The target was the Ubiquitin Mut7-C domain-containing protein from Sporomusaceae.

Target sequence: MVIEVRLFAELKKYAPSSTSGVLAVDVSESILVKELLEELEILESEVGSIKVNGHACDVRYALDDGDRIDLLPTKNN

Starting minibinder sequence: GIEEIEKEFKELVKELKKLSKTNEGENEPDTIFEIIRTMITMFKKILKSKGYEDEEILKILIKLAKELAKEFKEFAVIFIKKQ

Predicted starting complex, target first:
């Protein structure tokens, strides 16, 4: 399954080879957002909000093929 | 062999990138992602049909990720084996 991961603001540092901060991630089976962050080595503490296909979700959300996940950093610190 | 599959993959990536441009020369991000997803999905099916095991397919796709990065610099392509 292939998902689209969009990294915003300072989170783009986790995709240095991408000019727009976007990853196309292929994974063999369903993956939780929490597991995705671990595999991408993204610190959960740096993520302020998570949206999947435009809807707010938490790290327990199970991602499906073709899903678009938006990761926004923690604000106001 | 594998070299021929990799060559065909590279050529198809370049062709689809050219076709993804609008008449104004812009590449739509949603279109680029769908191209990447379709190519990965299609080549995994092709490799499975030729008798490759999942681990062999993953190794081949990792090599192809380098070519995708050259053609679609807006995206980085990541392959995760969860198991």
């Amino acid at each position: 399954m292939v998902i689209e991961v969009r990294l915003f603001a300072e989170l783009k540092k986790y995709a240095p080879s991408s000019t727009s901060g976007v990853l196309a991630v292929d994974v063999s089976e369903s993956i939780l957002v929490k597991e995705l962050l671990e595999e991408l080595e993204i610190l959960e503490s740096e993520v302020g909000s998570i949206k999947v296909n435009g809807h707010a979700c938490d790290v327990r959300y199970a991602l499906d093929d073709g899903d678009r996940i938006d990761l926004l950093p923690t604000k106001n610190n | 062999g594998i070299e021929e599959i990799e060559k065909e993959f590279k050529e198809l990536v370049k062709e689809l990138k050219k076709l993804s441009k609008t008449n104004e020369g812009e590449n739509e991000p949603d279109t680029i992602f769908e191209i990447i997803r379709t190519m990965i999905t299609m080549f995994k099916k092709i490799l499975k049909s030729k008798g490759y095991e999942d681990e062999e397919i993953l190794k081949i796709l990792i090599k192809l990720a380098k070519e995708l990065a050259k053609e679609f610099k807006e995206f980085a392509v990541i392959f995760i084996k969860k198991q």

Every structure and binding outcome described here was computed, and none was measured.

Carrying Glu74Gln, the binder was predicted to be essentially unchanged in binding, so the starting design remained the running best. In a binder loop, Glu74 had hydrogen-bonded through its backbone to target Ser18 and Ser20, and Gln74 kept only the bond to Ser18. Glutamine is about the size of glutamate but neutral, which suggested that the negative charge mattered little here.

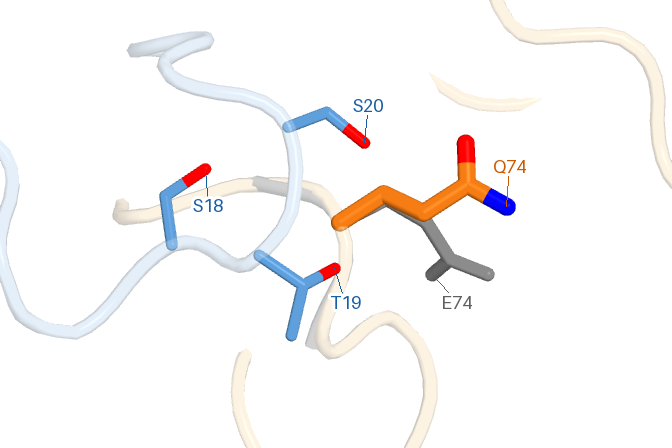
Binder mutation Glu74Gln is shown with the old side chain in gray, the new one in orange, and target Ser18, Thr19 and Ser20 in blue. Each close-up shows one of several predicted models, with close polar atoms joined by dashes; the text follows the consensus of the predictions, so the two can differ.

With Lys82Glu, the binder seemed likely to bind much as before, and the mutation was not kept. Near the binder's C-terminus, Lys82 had formed a salt bridge with target Glu35 and a hydrogen bond to the backbone of target Ser30. Glu82 instead rested against target Ser28 and hydrogen-bonded to it. Either the new contacts made up for the old ones, or neither set contributed much.

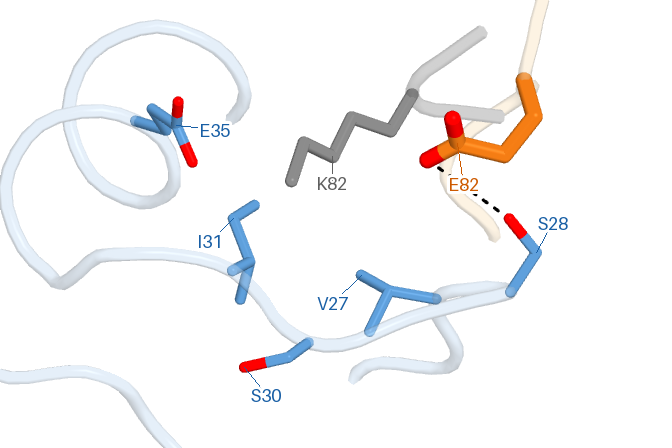
Binder mutation Lys82Glu is shown with target Ser28, Ser30 and Glu35.

As for Ile78Tyr, the variant ended up with about the same predicted binding as the running best, so Ile78 stayed. This residue lay in the binder strand that paired with a target strand, through backbone hydrogen bonds to Ala24 and Asp26. Tyrosine preserved that pairing and the side-chain contacts with target Leu23 and Val25. It also reached target Leu40, but the extra contact brought no evident benefit.

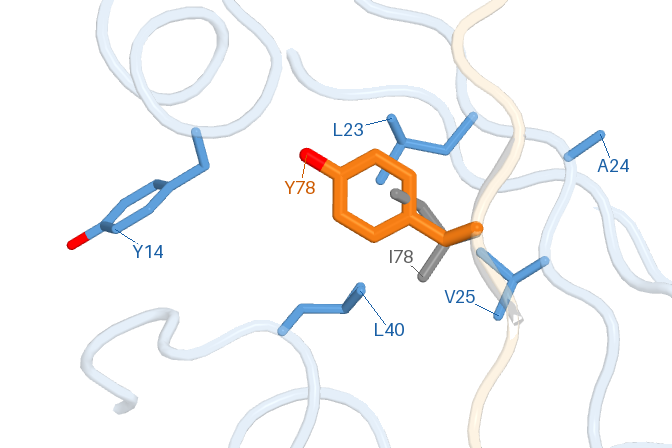
Binder mutation Ile78Tyr is shown with target Leu23, Ala24, Val25 and Leu40.

When Phe75Ser was modelled, it came out behind the running best and was dropped. From the loop preceding the binder strand, Phe75 had lain against target Glu4 and Val22. The serine variant could not be placed reliably on the target, so its contacts were unknown. A small polar side chain would probably leave bare the surface that the ring had covered.

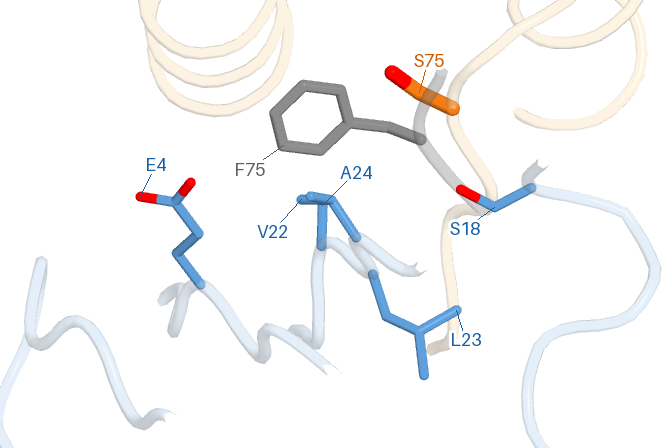
Binder mutation Phe75Ser is shown with target Glu4, Val22 and Ala24.

Once Lys44Arg was included, the binder was predicted to outbind the running best by a wide margin, and this variant took its place. On the binder's second helix, Lys44 had both leaned on target Asp26 and formed a salt bridge with it. Arg44 kept the salt bridge, while binder Lys82 lost its hydrogen bond to target Ser30. Arginine's flat guanidinium group can pair especially well with a carboxylate, which may have helped, although the contacts alone did not explain so large a gain.

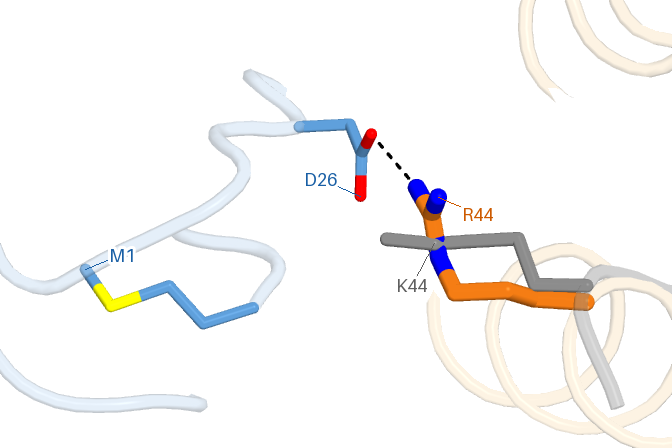
Binder mutation Lys44Arg is shown with target Met1 and Asp26.

Carrying Asp30Ser, the binder was impaired in predicted binding relative to the running best, which now contained Arg44. Asp30, also on the second helix, had formed a salt bridge with target Arg68 while sitting near the like charge of target Glu4. Serine removed that possible repulsion but only grazed Arg68. The salt bridge apparently outweighed the cost of the nearby negative charge, and Asp30 was retained.

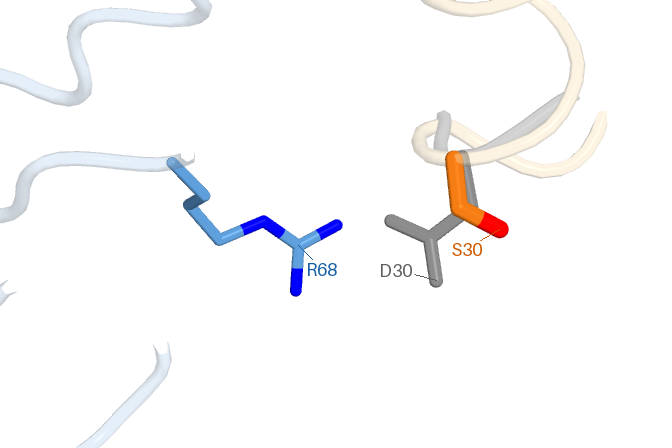
Binder mutation Asp30Ser is shown with target Arg68.

With Glu74Tyr, the binder was expected to bind far less avidly, and the mutation was discarded. Tyr74 kept the backbone hydrogen bond to target Ser18, added one to target Ser20 and pressed against that serine. Elsewhere, binder Lys82 regained its bond to target Ser30, but binder Phe75 lost contact with target Glu4. The bulky ring may have shifted the loop at its neighbour's expense, so local gains could not be judged in isolation.

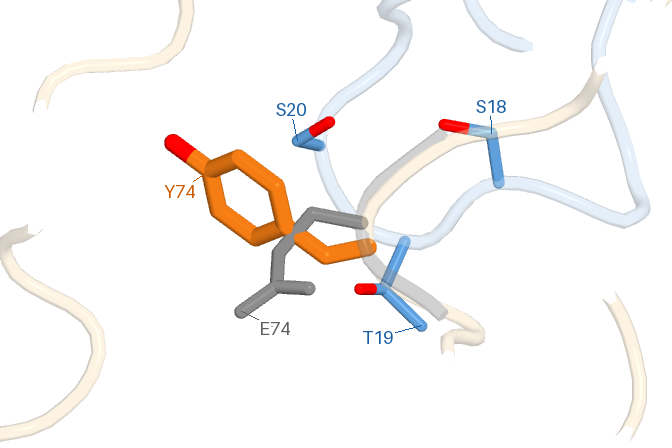
Binder mutation Glu74Tyr is shown with target Ser18, Thr19 and Ser20.

As for Ile78Leu, the binder ended up binding worse in the prediction, and isoleucine stayed. Both residues made the same backbone hydrogen bonds to target Ala24 and Asp26, so the contacts offered no explanation. One possibility was that leucine favors a strand conformation less than either isoleucine or the tyrosine tolerated earlier.

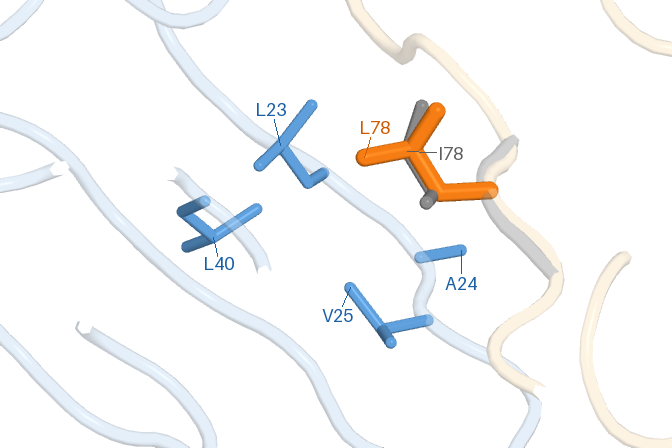
Binder mutation Ile78Leu is shown with target Leu23, Ala24, Val25 and Leu40.

When Phe75Gln was modelled, it fell far behind the running best and was set aside. Gln75 still touched target Val22 but traded Glu4 for Leu23. Binder Ile78 gained contact with target Leu40, while binder Lys73 lost a hydrogen bond from its backbone to target Thr19. Together with the serine result, this suggested that a polar side chain without a ring could not replace the broad face of phenylalanine.

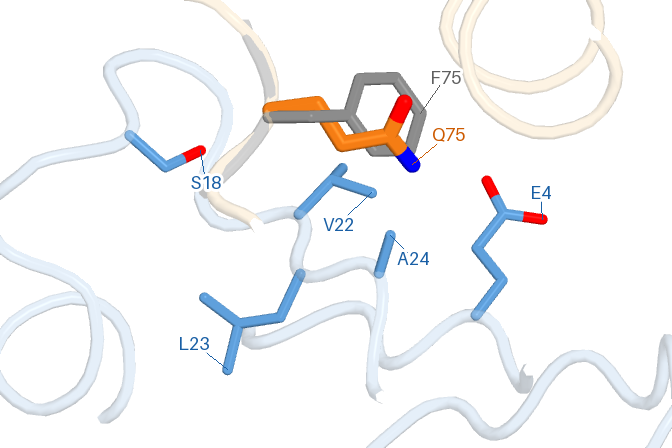
Binder mutation Phe75Gln is shown with target Glu4, Val22 and Leu23.

As long as Ile36Val was included, the binder was predicted to underperform the running best severely, so Ile36 was kept. From the second helix, isoleucine had rested on target Ala24, which the shorter valine scarcely reached. Binder Phe75 also lost contact with target Glu4, and new contacts from binder Ala76 to target Ser17 and binder Lys82 to target Ser30 did not compensate. Removing a single carbon may have loosened the nonpolar packing between the helix and the target strand.

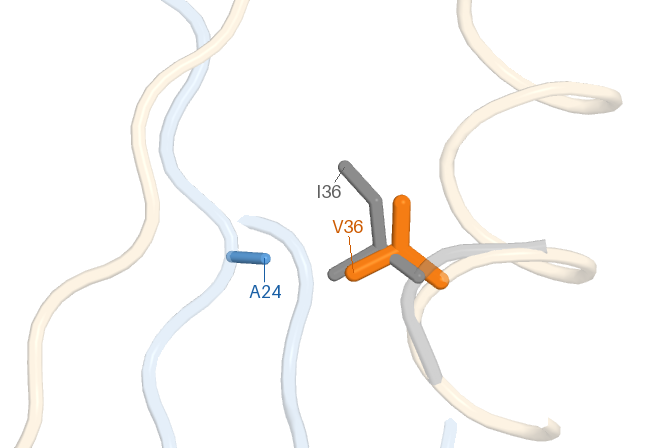
Binder mutation Ile36Val is shown with target Ala24.

Carrying Phe75Tyr, the binder was about unchanged in computed binding, and the running best stood. Tyr75 preserved the contacts with target Glu4 and Val22, extended to target Ala24 and added a hydrogen bond to Glu4. Of the replacements at this position, only the aromatic one was tolerated, which pointed to the ring as the useful feature. The new hydrogen bond may have done little more than replace bonds to water.

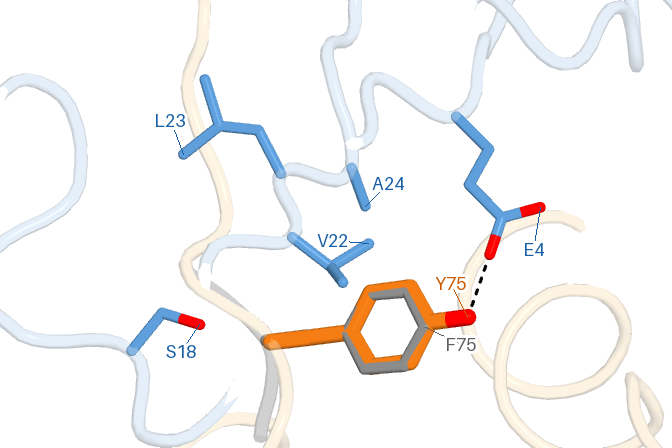
Binder mutation Phe75Tyr is shown with target Glu4, Val22 and Ala24.

With Phe79Ile, the binder was expected to hold the target about as well as before, and the mutation was not carried forward. At this position in the binder strand, both side chains lay against target Asp26. An aromatic ring therefore seemed dispensable here, at least when a branched nonpolar residue suited to strands replaced it.

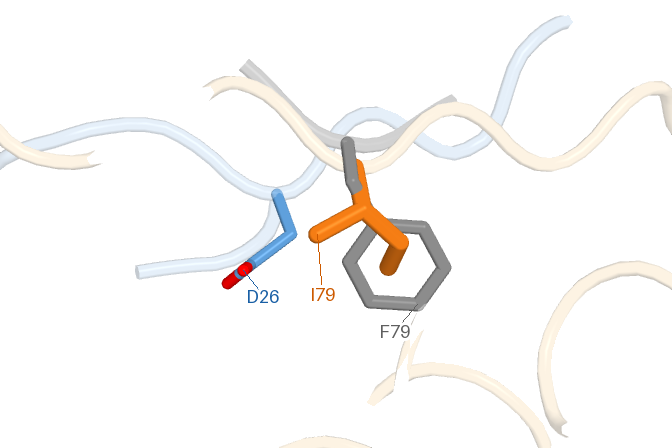
Binder mutation Phe79Ile is shown with target Asp26.

As for Ile80Arg, the variant ended up with far worse predicted binding and was dropped. Ile80, in the binder strand, had nestled against target Val25, Val27 and Glu39. Arginine kept the backbone pairing with target Asp26 and the contacts with Val27 and Glu39, even forming a salt bridge with the latter, but it lost Val25. That salt bridge probably could not repay the cost of poorer packing and of placing a charge beside nonpolar residues.

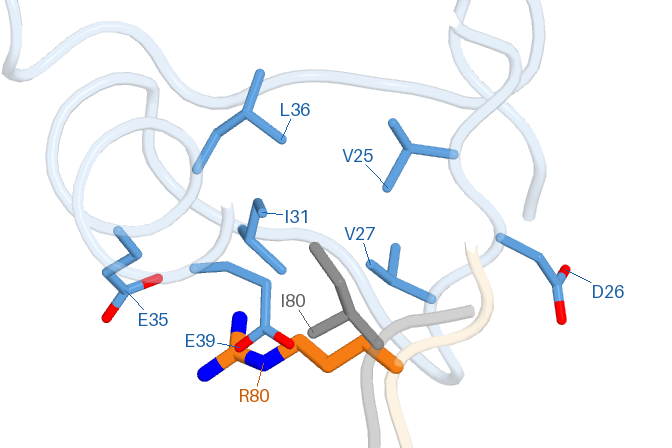
Binder mutation Ile80Arg is shown with target Val25, Asp26, Val27 and Glu39.

When Arg44Asn was modelled, it trailed the running best by a large margin, so arginine stayed. The salt bridge to target Asp26 disappeared, and the short, neutral asparagine found no lasting partner on the target. Binder Ile80 and Lys82 gained hydrogen bonds to the backbones of target Ser28 and Ser30, respectively, without rescuing the variant. Position 44 appeared to need both reach and positive charge.

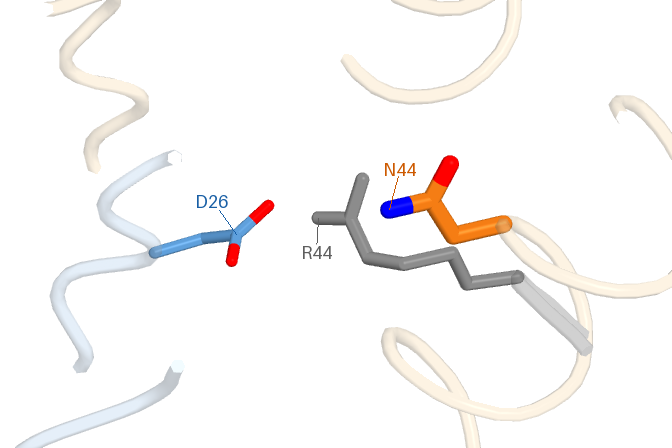
Binder mutation Arg44Asn is shown with target Asp26.

As long as Glu74Lys was present, the binder was expected to underperform the running best, and glutamate was retained. Like tyrosine, lysine kept the backbone bond to target Ser18 and both hydrogen-bonded to and pressed on target Ser20. Binder Lys82 regained its bond to target Ser30, but binder Lys73 lost its backbone pairing with target Thr19. Since glutamine had been tolerated, a longer side chain disturbing the loop seemed a likelier cause than the loss of negative charge.

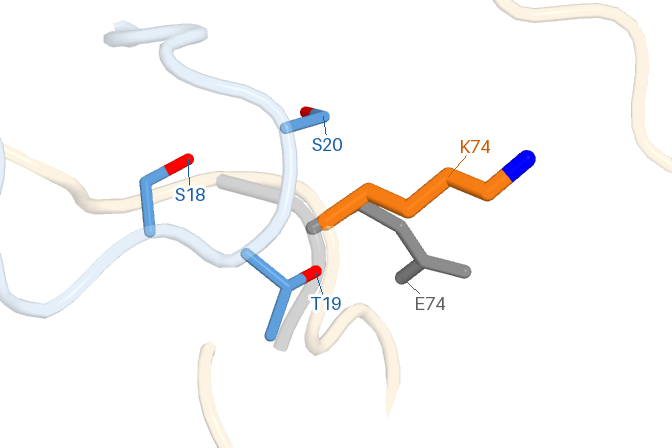
Binder mutation Glu74Lys is shown with target Ser18, Thr19 and Ser20.

Carrying Ala76Gln, the binder was improved in predicted binding and became the running best. In the binder strand, Ala76 had contributed only backbone hydrogen bonds to target Val22 and Ala24. Glutamine kept these, settled against target Ala15 and Leu23, and hydrogen-bonded to both the backbone and side chain of target Ser17. Binder Lys82 also recovered its bond to target Ser30. The gain plausibly came from an amide long enough to reach the target loop without disrupting the strand pairing.

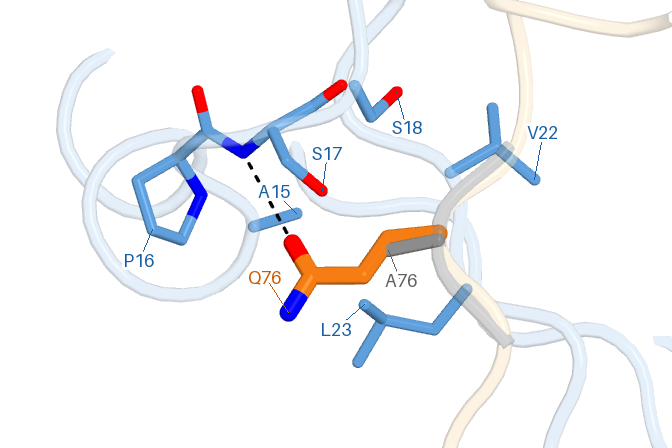
Binder mutation Ala76Gln is shown with target Ala15, Ser17, Val22 and Leu23.

The best design overall was Lys44Arg/Ala76Gln. It was predicted to bind far better than the starting design, and its interface was modelled with confidence.

Final minibinder sequence: GIEEIEKEFKELVKELKKLSKTNEGENEPDTIFEIIRTMITMFRKILKSKGYEDEEILKILIKLAKELAKEFKEFQVIFIKKQ

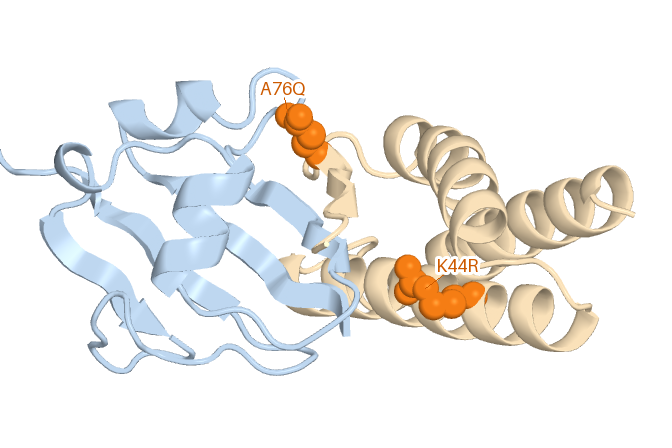
The whole final complex is shown with the target in pale blue, the binder in pale orange, and the side chains of Lys44Arg/Ala76Gln as orange spheres.

Taken together, the predictions favored a binder whose strand paired with target Val22, Ala24 and Asp26 through the backbones of positions 76, 78 and 80. On that strand they favored glutamine at 76 to reach target Ser17, isoleucine or tyrosine at 78, and nonpolar isoleucine at 80 against target Val25 and Val27. In the preceding loop, binder position 75 did best with an aromatic ring over target Glu4 and Val22.

On the binder's second helix, the predictions favored arginine at 44 opposite target Asp26 and aspartate at 30 opposite target Arg68. They also preferred isoleucine to valine at 36, although its contact with target Ala24 was not evident in the final model. Binder Phe33, Arg37 and Ile40 covered the surface around target Val2, with Arg37 forming a salt bridge to target Asp65, but these positions were never varied. Binder positions 79 and 82 each tolerated the one replacement tried.

The binder changes that the predictions disfavored were shorter side chains at 30, 36 and 44, tyrosine or lysine at 74, loss of the ring at 75, leucine at 78 and arginine at 80. Extra contacts often failed to make up for lost ones, and both predicted gains came from mutations that kept an existing salt bridge or backbone pairing in place.